# Designing a nanobody against the GIY-YIG domain of UvrC

The target is the GIY-YIG domain of UvrABC system protein C from Methanococcoides burtonii.

Target sequence: ELPGVYLMKDISDNIIYIGKAKSLKKRVSQYFQSSKNHSSKTRAMVRKIADVDYIVTESEVAALILEANLVKKNRPHYNI

Starting nanobody, numbered sequentially along the chain: DVQLQASGGGSVQAGGSLRLSCVASQNILNILVAGWYRQVPGSQRERVALIKGDRIAYAGSVEGRFTISRDNAKNSIYLQMNNLKPEDSAVYYCRALSPYLYWGQGTQVTVSS

Structure prediction before any mutation:
């Protein structure tokens, strides 16, 4: 229900994926649902997730811009 | 929703020990990752210890002194803190990923020299 950016981190505190959502809680929970709905790459990433950080933004547009900047800066393994 | 209740903070002399406890309001068996973080005023919250299944990670500054453990039957996560130093003074928070991210209320730890 809150828009923003989420940062998936592994147990070593490395950022492994950055994404945006219009509802952060809903989007993050979808990653932990049945593997039937996930690609092999997504399943591999989910097994590595040890932490998630959130940045709430004012709007979906702000989330899009922030996500793009953070991906460029951090170049996480599971982002294209 | 999972609610987390942290306790066990207090004041101790340097070299002392404290045991922090975090009790989940729901069945902890569905918690994917549990952990402890701490925050000193004016700084961001920092990871202290995490447990995910059989894997445990500690911050370097606490390794060898702190031990995280988990009791699924009691829906509890513990942090045993030994050989405390003044730089360990902070508000300590427990955190769970299940599958949403949940924080407990903080518990103050103060270590005097």
């Amino acid at each position: 229900e809150l828009p923003g950016v989420y940062l998936m981190k592994d147990i070593s505190d490395n950022i492994i994926y950055i994404g945006k959502a219009k509802s952060l809680k809903k989007r993050v929970s979808q990653y932990f649902q049945s593997s039937k709905n996930h690609s092999s790459k997504t399943r591999a990433m989910v097994r590595k997730i040890a932490d998630v950080d959130y940045i709430v933004t004012e709007s979906e547009v702000a989330a899009l811009i922030l996500e793009a900047n953070l991906v460029k800066k951090n170049r996480p393994h599971y982002n294209i | 929703d999972v609610q987390l209740q942290a306790s066990g903070g207090g004041s101790v002399q340097a070299g002392g020990s404290l045991r922090l406890s975090c009790v989940a309001s729901q069945n902890i068996l569905n918690i994917l990752v549990a952990g402890w973080y701490r925050q000193v005023p004016g700084s961001q919250r920092e990871r202290v210890a995490l447990i995910k299944g059989d894997r445990i990670a500690y911050a370097g500054s606490v390794e060898g002194r702190f031990t995280i453990s988990r009791d699924n039957a009691k829906n509890s996560i513990y942090l045993q803190m030994n050989n405390l130093k003044p730089e360990d003074s902070a508000v300590y928070y427990c955190r769970a990923l299940s599958p949403y991210l949940y924080w407990g209320q903080g518990t103050q730890v103060t270590v005097s020299s």

All structures here are computer models, and every effect on binding is predicted from them, not measured.

## The binding loops

The first variant pairs L32F in the binder's CDR1 with I56V in CDR2. It is predicted to bind about as well as the starting design. Both replacements keep hydrophobic character, one adding an aromatic ring and the other removing a carbon. Neither design settles into a reliable position on the target, so there are no contacts to compare, and the starting design remains the incumbent, the best so far.

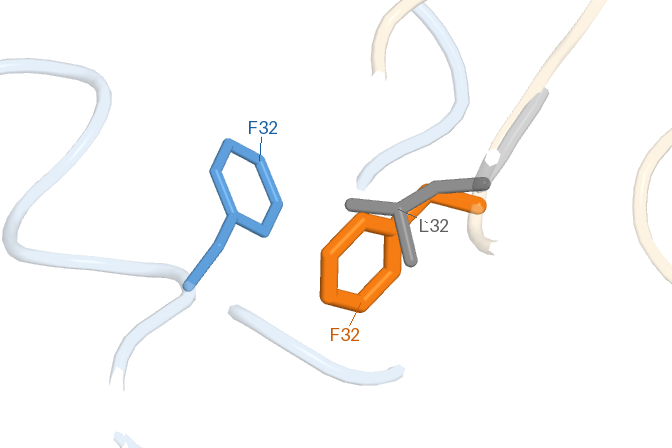
L32F near target F32, with the old side chain in gray, the new one in orange and target residues in blue. These views use one predicted model apiece and draw its polar contacts as dashes; the text counts only contacts that most of the models share.

L97D, in CDR3, is a probable impairment. It trades a hydrophobic side chain for a short, charged one that is costly to bury. With the binding position still uncertain in both designs, no contact explains the result. L97 stays.

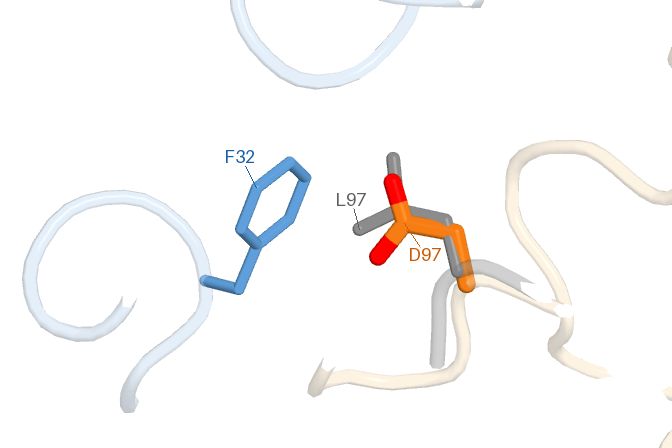
L97D near target F32, with the old binder laid onto the new pose.

Given P99D, also in CDR3, the model expects improved binding. The binder now takes up a defined position, in which the backbone of D99 hydrogen-bonds to S29 on a target helix. Removing proline frees the backbone and restores an amide hydrogen, so the gain may owe more to loop shape than to the new charge. This variant becomes the incumbent.

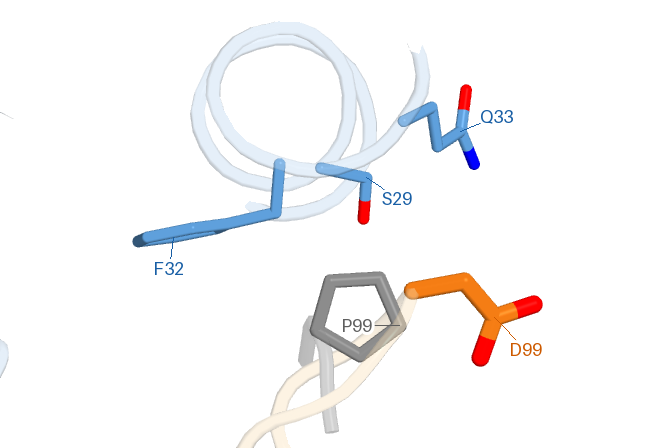
P99D with target S29, F32 and Q33.

## Along the target's A50–Y54 strand

With L101Y in CDR3, the binder is expected to bind about as tightly as the incumbent. Leucine rests against target V52, whereas tyrosine finds no lasting partner. Since that loss costs little, the leucine contact probably contributes little. The replacement is not kept.

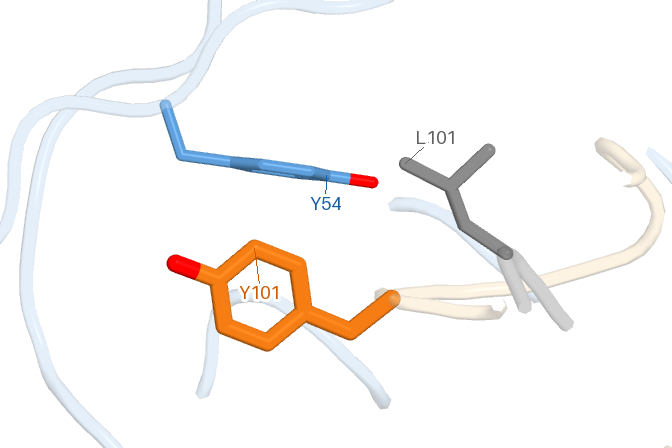
L101Y near target Y54, with the old binder laid onto the new pose.

Against the incumbent, the L50D variant is predicted to bind far more weakly. In CDR2, L50 lies against target A50, and with aspartate there the binder no longer docks convincingly. A carboxylate facing an alanine methyl group would shed water without gaining a polar partner, a likely reason for the large loss. L50 stays.

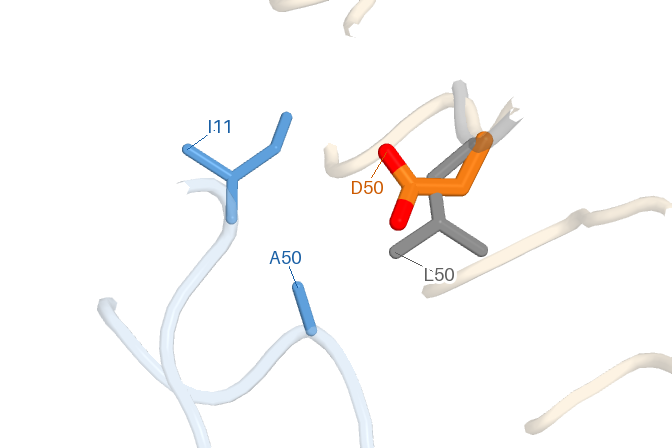
L50D with target I11 and A50, the variant laid onto the earlier design's pose.

L101A brings a probable improvement. The leucine's contact with target V52 gives way to two with target Y54: A101 packs against it and forms a backbone hydrogen bond to it. Elsewhere, the binder's D1 gains a salt bridge to target K25. A small side chain may let the main chain approach the strand more closely than leucine or tyrosine allows. This variant is the new incumbent.

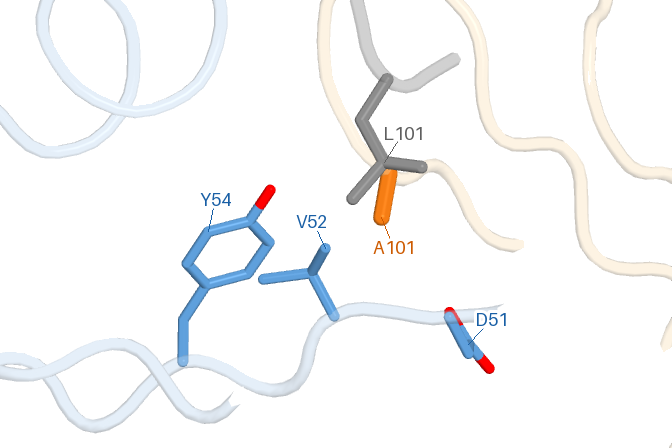
L101A with target D51, V52 and Y54.

## Between the target's helix and strand

Given Y100F in CDR3, the model expects essentially unaltered binding. Y100 lies against target K25 and V28 on the helix and Y54 on the strand. Phenylalanine keeps all three contacts and also reaches L24. The ring, which both residues share, seems to matter more than the hydroxyl. The incumbent keeps Y100.

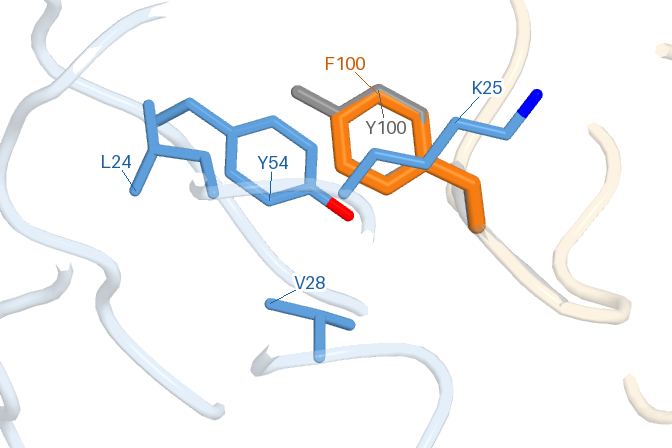
Y100F with target L24, K25, V28 and Y54.

With Y100L and Y102K together, the binder is expected to bind less tightly. L100 still meets target V28 and Y54 but loses K25, and K102 makes no steady contact where tyrosine grazed K25. The binder's A101 no longer packs against Y54. Its R47 gives up a hydrogen bond to the backbone of target I11 and forms a salt bridge with target D51, but comes near the like charge of target K9. Losing the broad ring at position 100 is a plausible cause, though the two replacements cannot be separated. Neither is kept.

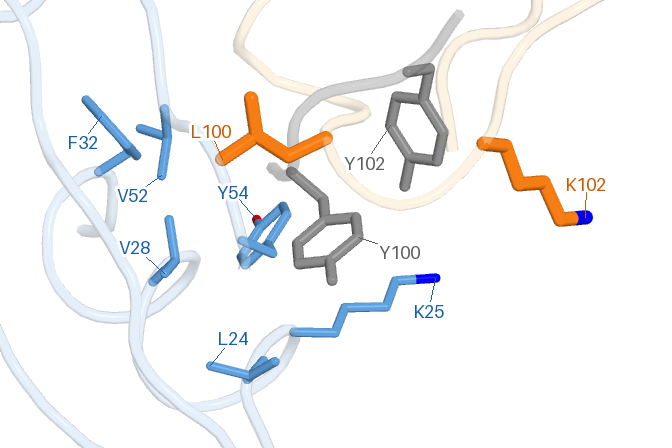
Y100L and Y102K with target L24, K25, V28, F32, V52 and Y54.

The V33A variant, altered in CDR1, is predicted to bind more tightly than the incumbent. Alanine touches target A50 just as valine does, and the new contacts appear in CDR2: the binder's L50 now packs against target I11, and its K52 against target I49 and A50. Trimming the side chain apparently lets the neighboring loop settle closer. The variant becomes the incumbent.

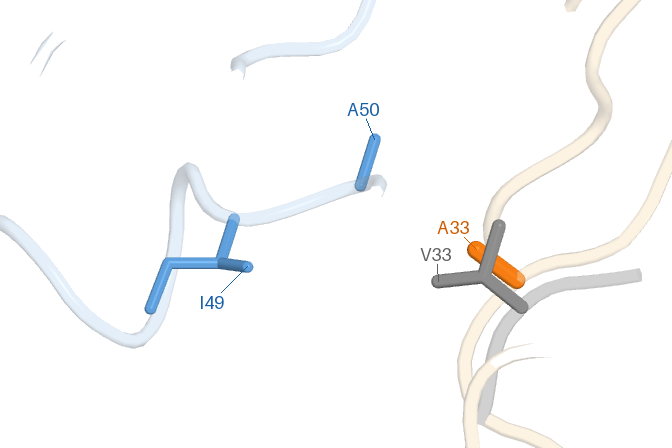
V33A with target I49 and A50.

Y100F, tried on this new background, probably makes no difference. Both rings contact target K25, V28 and Y54, which again suggests that the hydroxyl is dispensable. Y100 stays.

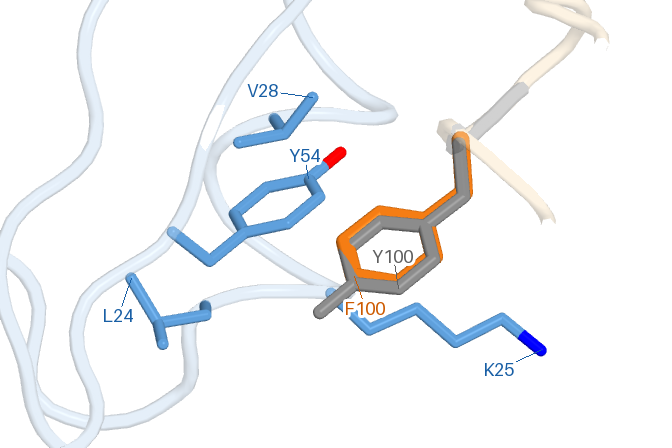
Y100F with target L24, K25, V28 and Y54.

## The acidic patch and its neighbors

Given R95H, at the base of CDR3, the model expects diminished binding. R95 packs against target D51, forms salt bridges with both D51 and D53, and hydrogen-bonds to the backbone of V52. Histidine, shorter and mostly uncharged, keeps only the packing. The binder's R47 picks up a salt bridge to D51, and D99 regains a backbone hydrogen bond to target S29 that is missing in the incumbent, but these apparently do not compensate. R95 is retained.

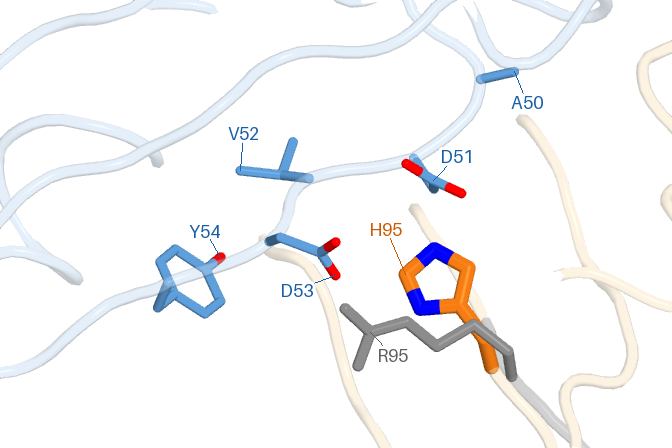
R95H with target A50, D51, V52, D53 and Y54.

With L32I in CDR1 and R55E in CDR2, the binder is expected to bind more tightly. Isoleucine packs against target F32 as leucine does, while E55 only brushes target I11, against which the arginine rests. These contacts do not explain the gain. Isoleucine's branching or the reversal of charge could contribute, but neither can be credited alone. Both pass into the new incumbent.

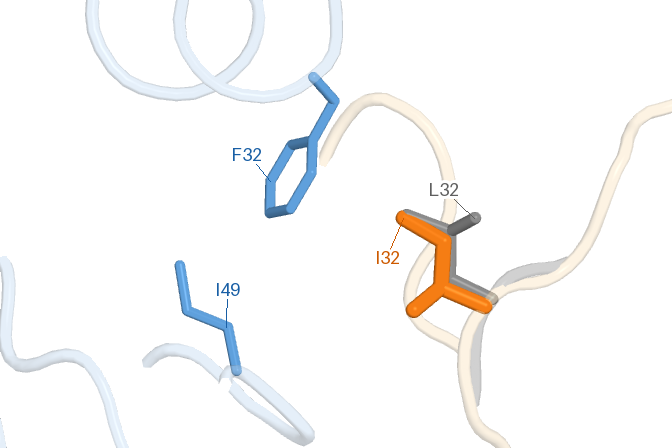
L32I with target F32 and I49.

Compared with the incumbent, the R95F variant is predicted to bind far more weakly. Phenylalanine still touches target D51, but the salt bridges to D51 and D53 and the hydrogen bond to the V52 backbone are gone. Histidine loses the same bonds, so filling the space is evidently not enough. A wholly nonpolar ring may be especially unwelcome beside two carboxylates. R95 stays.

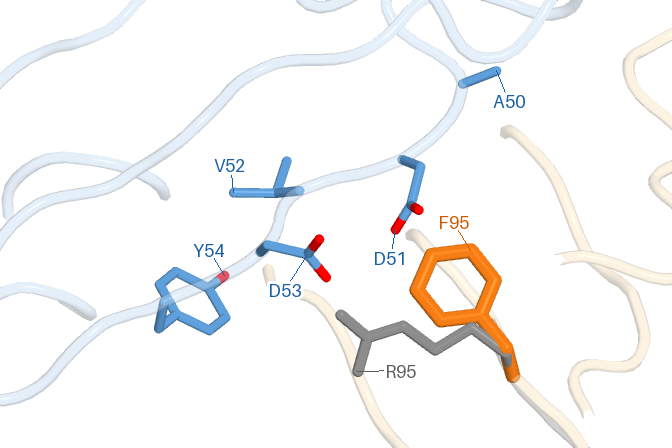
R95F with target A50, D51, V52, D53 and Y54.

## Around target F32, I49 and A50

Combining K52I in CDR2 with Y102T in CDR3 is a probable impairment, and a large one. In the incumbent, K52 hydrogen-bonds to the backbone of target R47 and I49 and lies along I49 and A50, whereas Y102 only skims target K25. The variant has no reliable binding position. Isoleucine cannot offer lysine's side-chain hydrogen bonds, making K52I the likelier cause, although it is not tested alone. Both replacements are dropped.

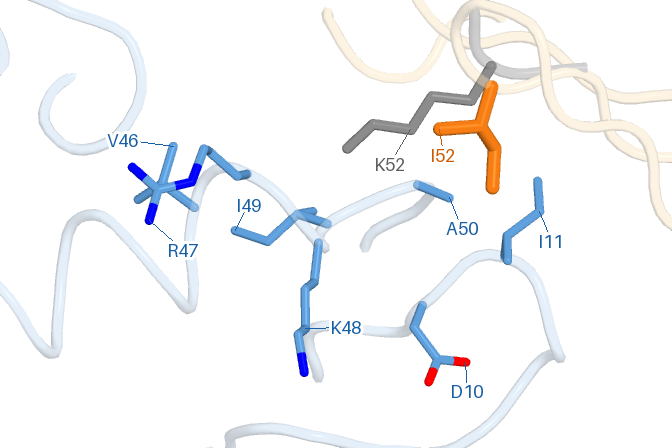
K52I with target D10, I11 and V46 through A50, the variant laid onto the earlier design's pose.

Given A33L in CDR1, the model expects greatly diminished binding. Leucine contacts target D51 instead of A50, and the binder shifts on the target. Its I32 now meets target K25 and S29, and its K52 meets target F32. Lost are the salt bridge from binder D1 to target K25, the hydrogen bond from binder Y37 to target D51, and the packing of binder R47 against target D13. Alanine outranks both valine and leucine here, which suggests that there is little room. A33 is retained.

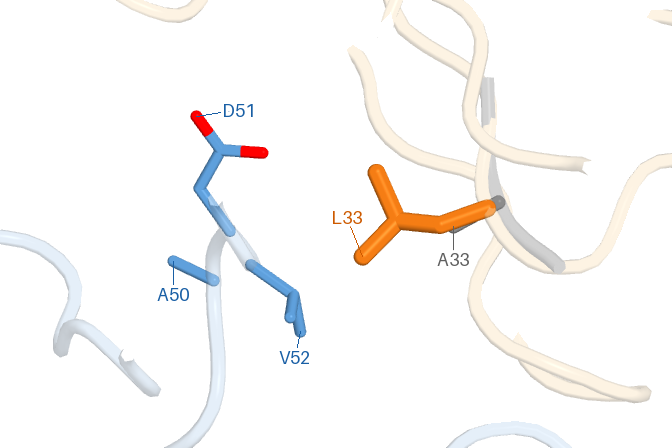
A33L with target A50, D51 and V52, the old binder laid onto the new pose.

With L97N in CDR3, the binder is expected to bind far less tightly. L97 sits against target F32, I49 and A50, a hydrophobic cluster, while asparagine makes only glancing contact with F32. The binder also loses hydrogen bonds from R47 to the target's D10 backbone and from K52 to its I49 backbone, along with the packing of R95 against D51. New contacts from binder K52 to target K48 and from E55 to I11 do not make up the difference. Together with L97D, this suggests that the site needs a nonpolar side chain. L97 stays.

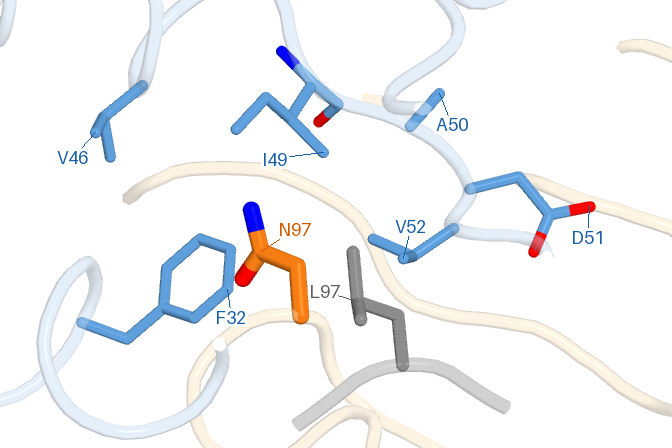
L97N with target F32, V46 and I49 through V52.

The I32T variant, altered in CDR1, is predicted to bind more weakly than the incumbent. Isoleucine packs against target F32, whereas threonine loses that contact and only grazes I49. Binder K52 and E55 again pick up target K48 and I11, but R95 loses its salt bridge to D53. Threonine shares isoleucine's branching, so the loss probably reflects its smaller size and greater polarity. I32 stays.

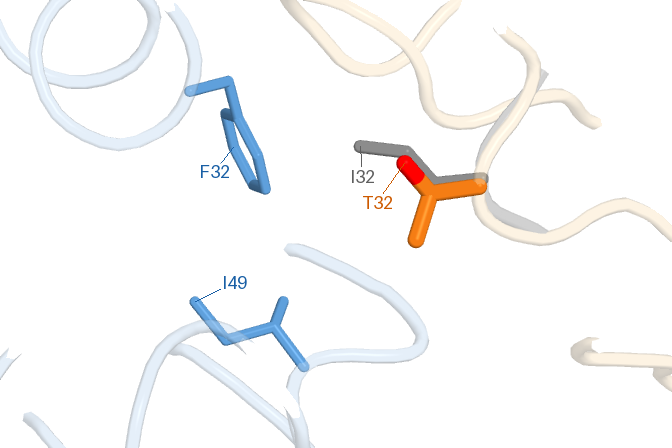
I32T with target F32 and I49.

## What the target asks of a binder

The best design overall carries L32I, V33A, R55E, P99D and L101A. It is predicted to bind far better than the starting design, with moderate confidence in the modelled interface.

Final sequence: DVQLQASGGGSVQAGGSLRLSCVASQNILNIIAAGWYRQVPGSQRERVALIKGDEIAYAGSVEGRFTISRDNAKNSIYLQMNNLKPEDSAVYYCRALSDYAYWGQGTQVTVSS

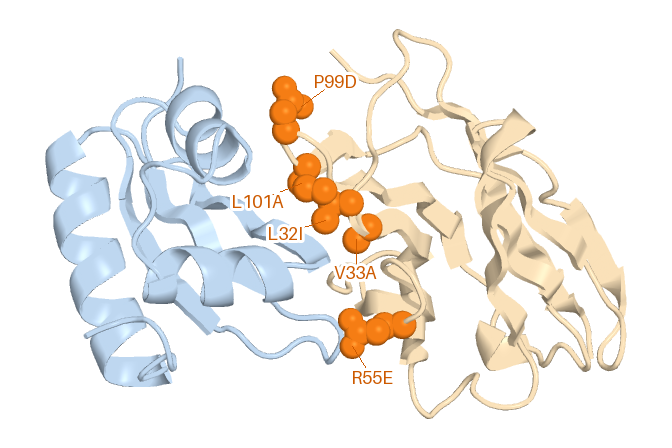
The whole final complex, with the target in pale blue, the binder in pale orange and side chains that differ from the start as orange spheres.

The predictions favor hydrophobic side chains over the target's nonpolar patches: L97 against F32, I49 and A50, I32 against F32, and L50 against I11 and A50. An aromatic ring at binder position 100, tyrosine or phenylalanine alike, suits the surface formed by target L24, K25, V28 and Y54.

Long, positively charged side chains supply the main polar contacts. The clearest case is R95, which bridges target D51 and D53 and reaches the V52 backbone. K52, bonded to the backbone of target R47 and I49, also appears worth keeping. The binder's framework adds contacts that no variant tests directly: D1 with target K25, Y37 with D51, and R47 with D13 and the backbone of D10 and I11.

Where the binder approaches the target's strand, the predictions favor alanine, at position 33 against A50 and at position 101 against Y54. They also prefer aspartate to proline at 99, possibly for backbone reasons. They argue against bulk at 33, polar or charged residues at 32, 50 and 97, and giving up the arginine that faces the target's paired aspartates.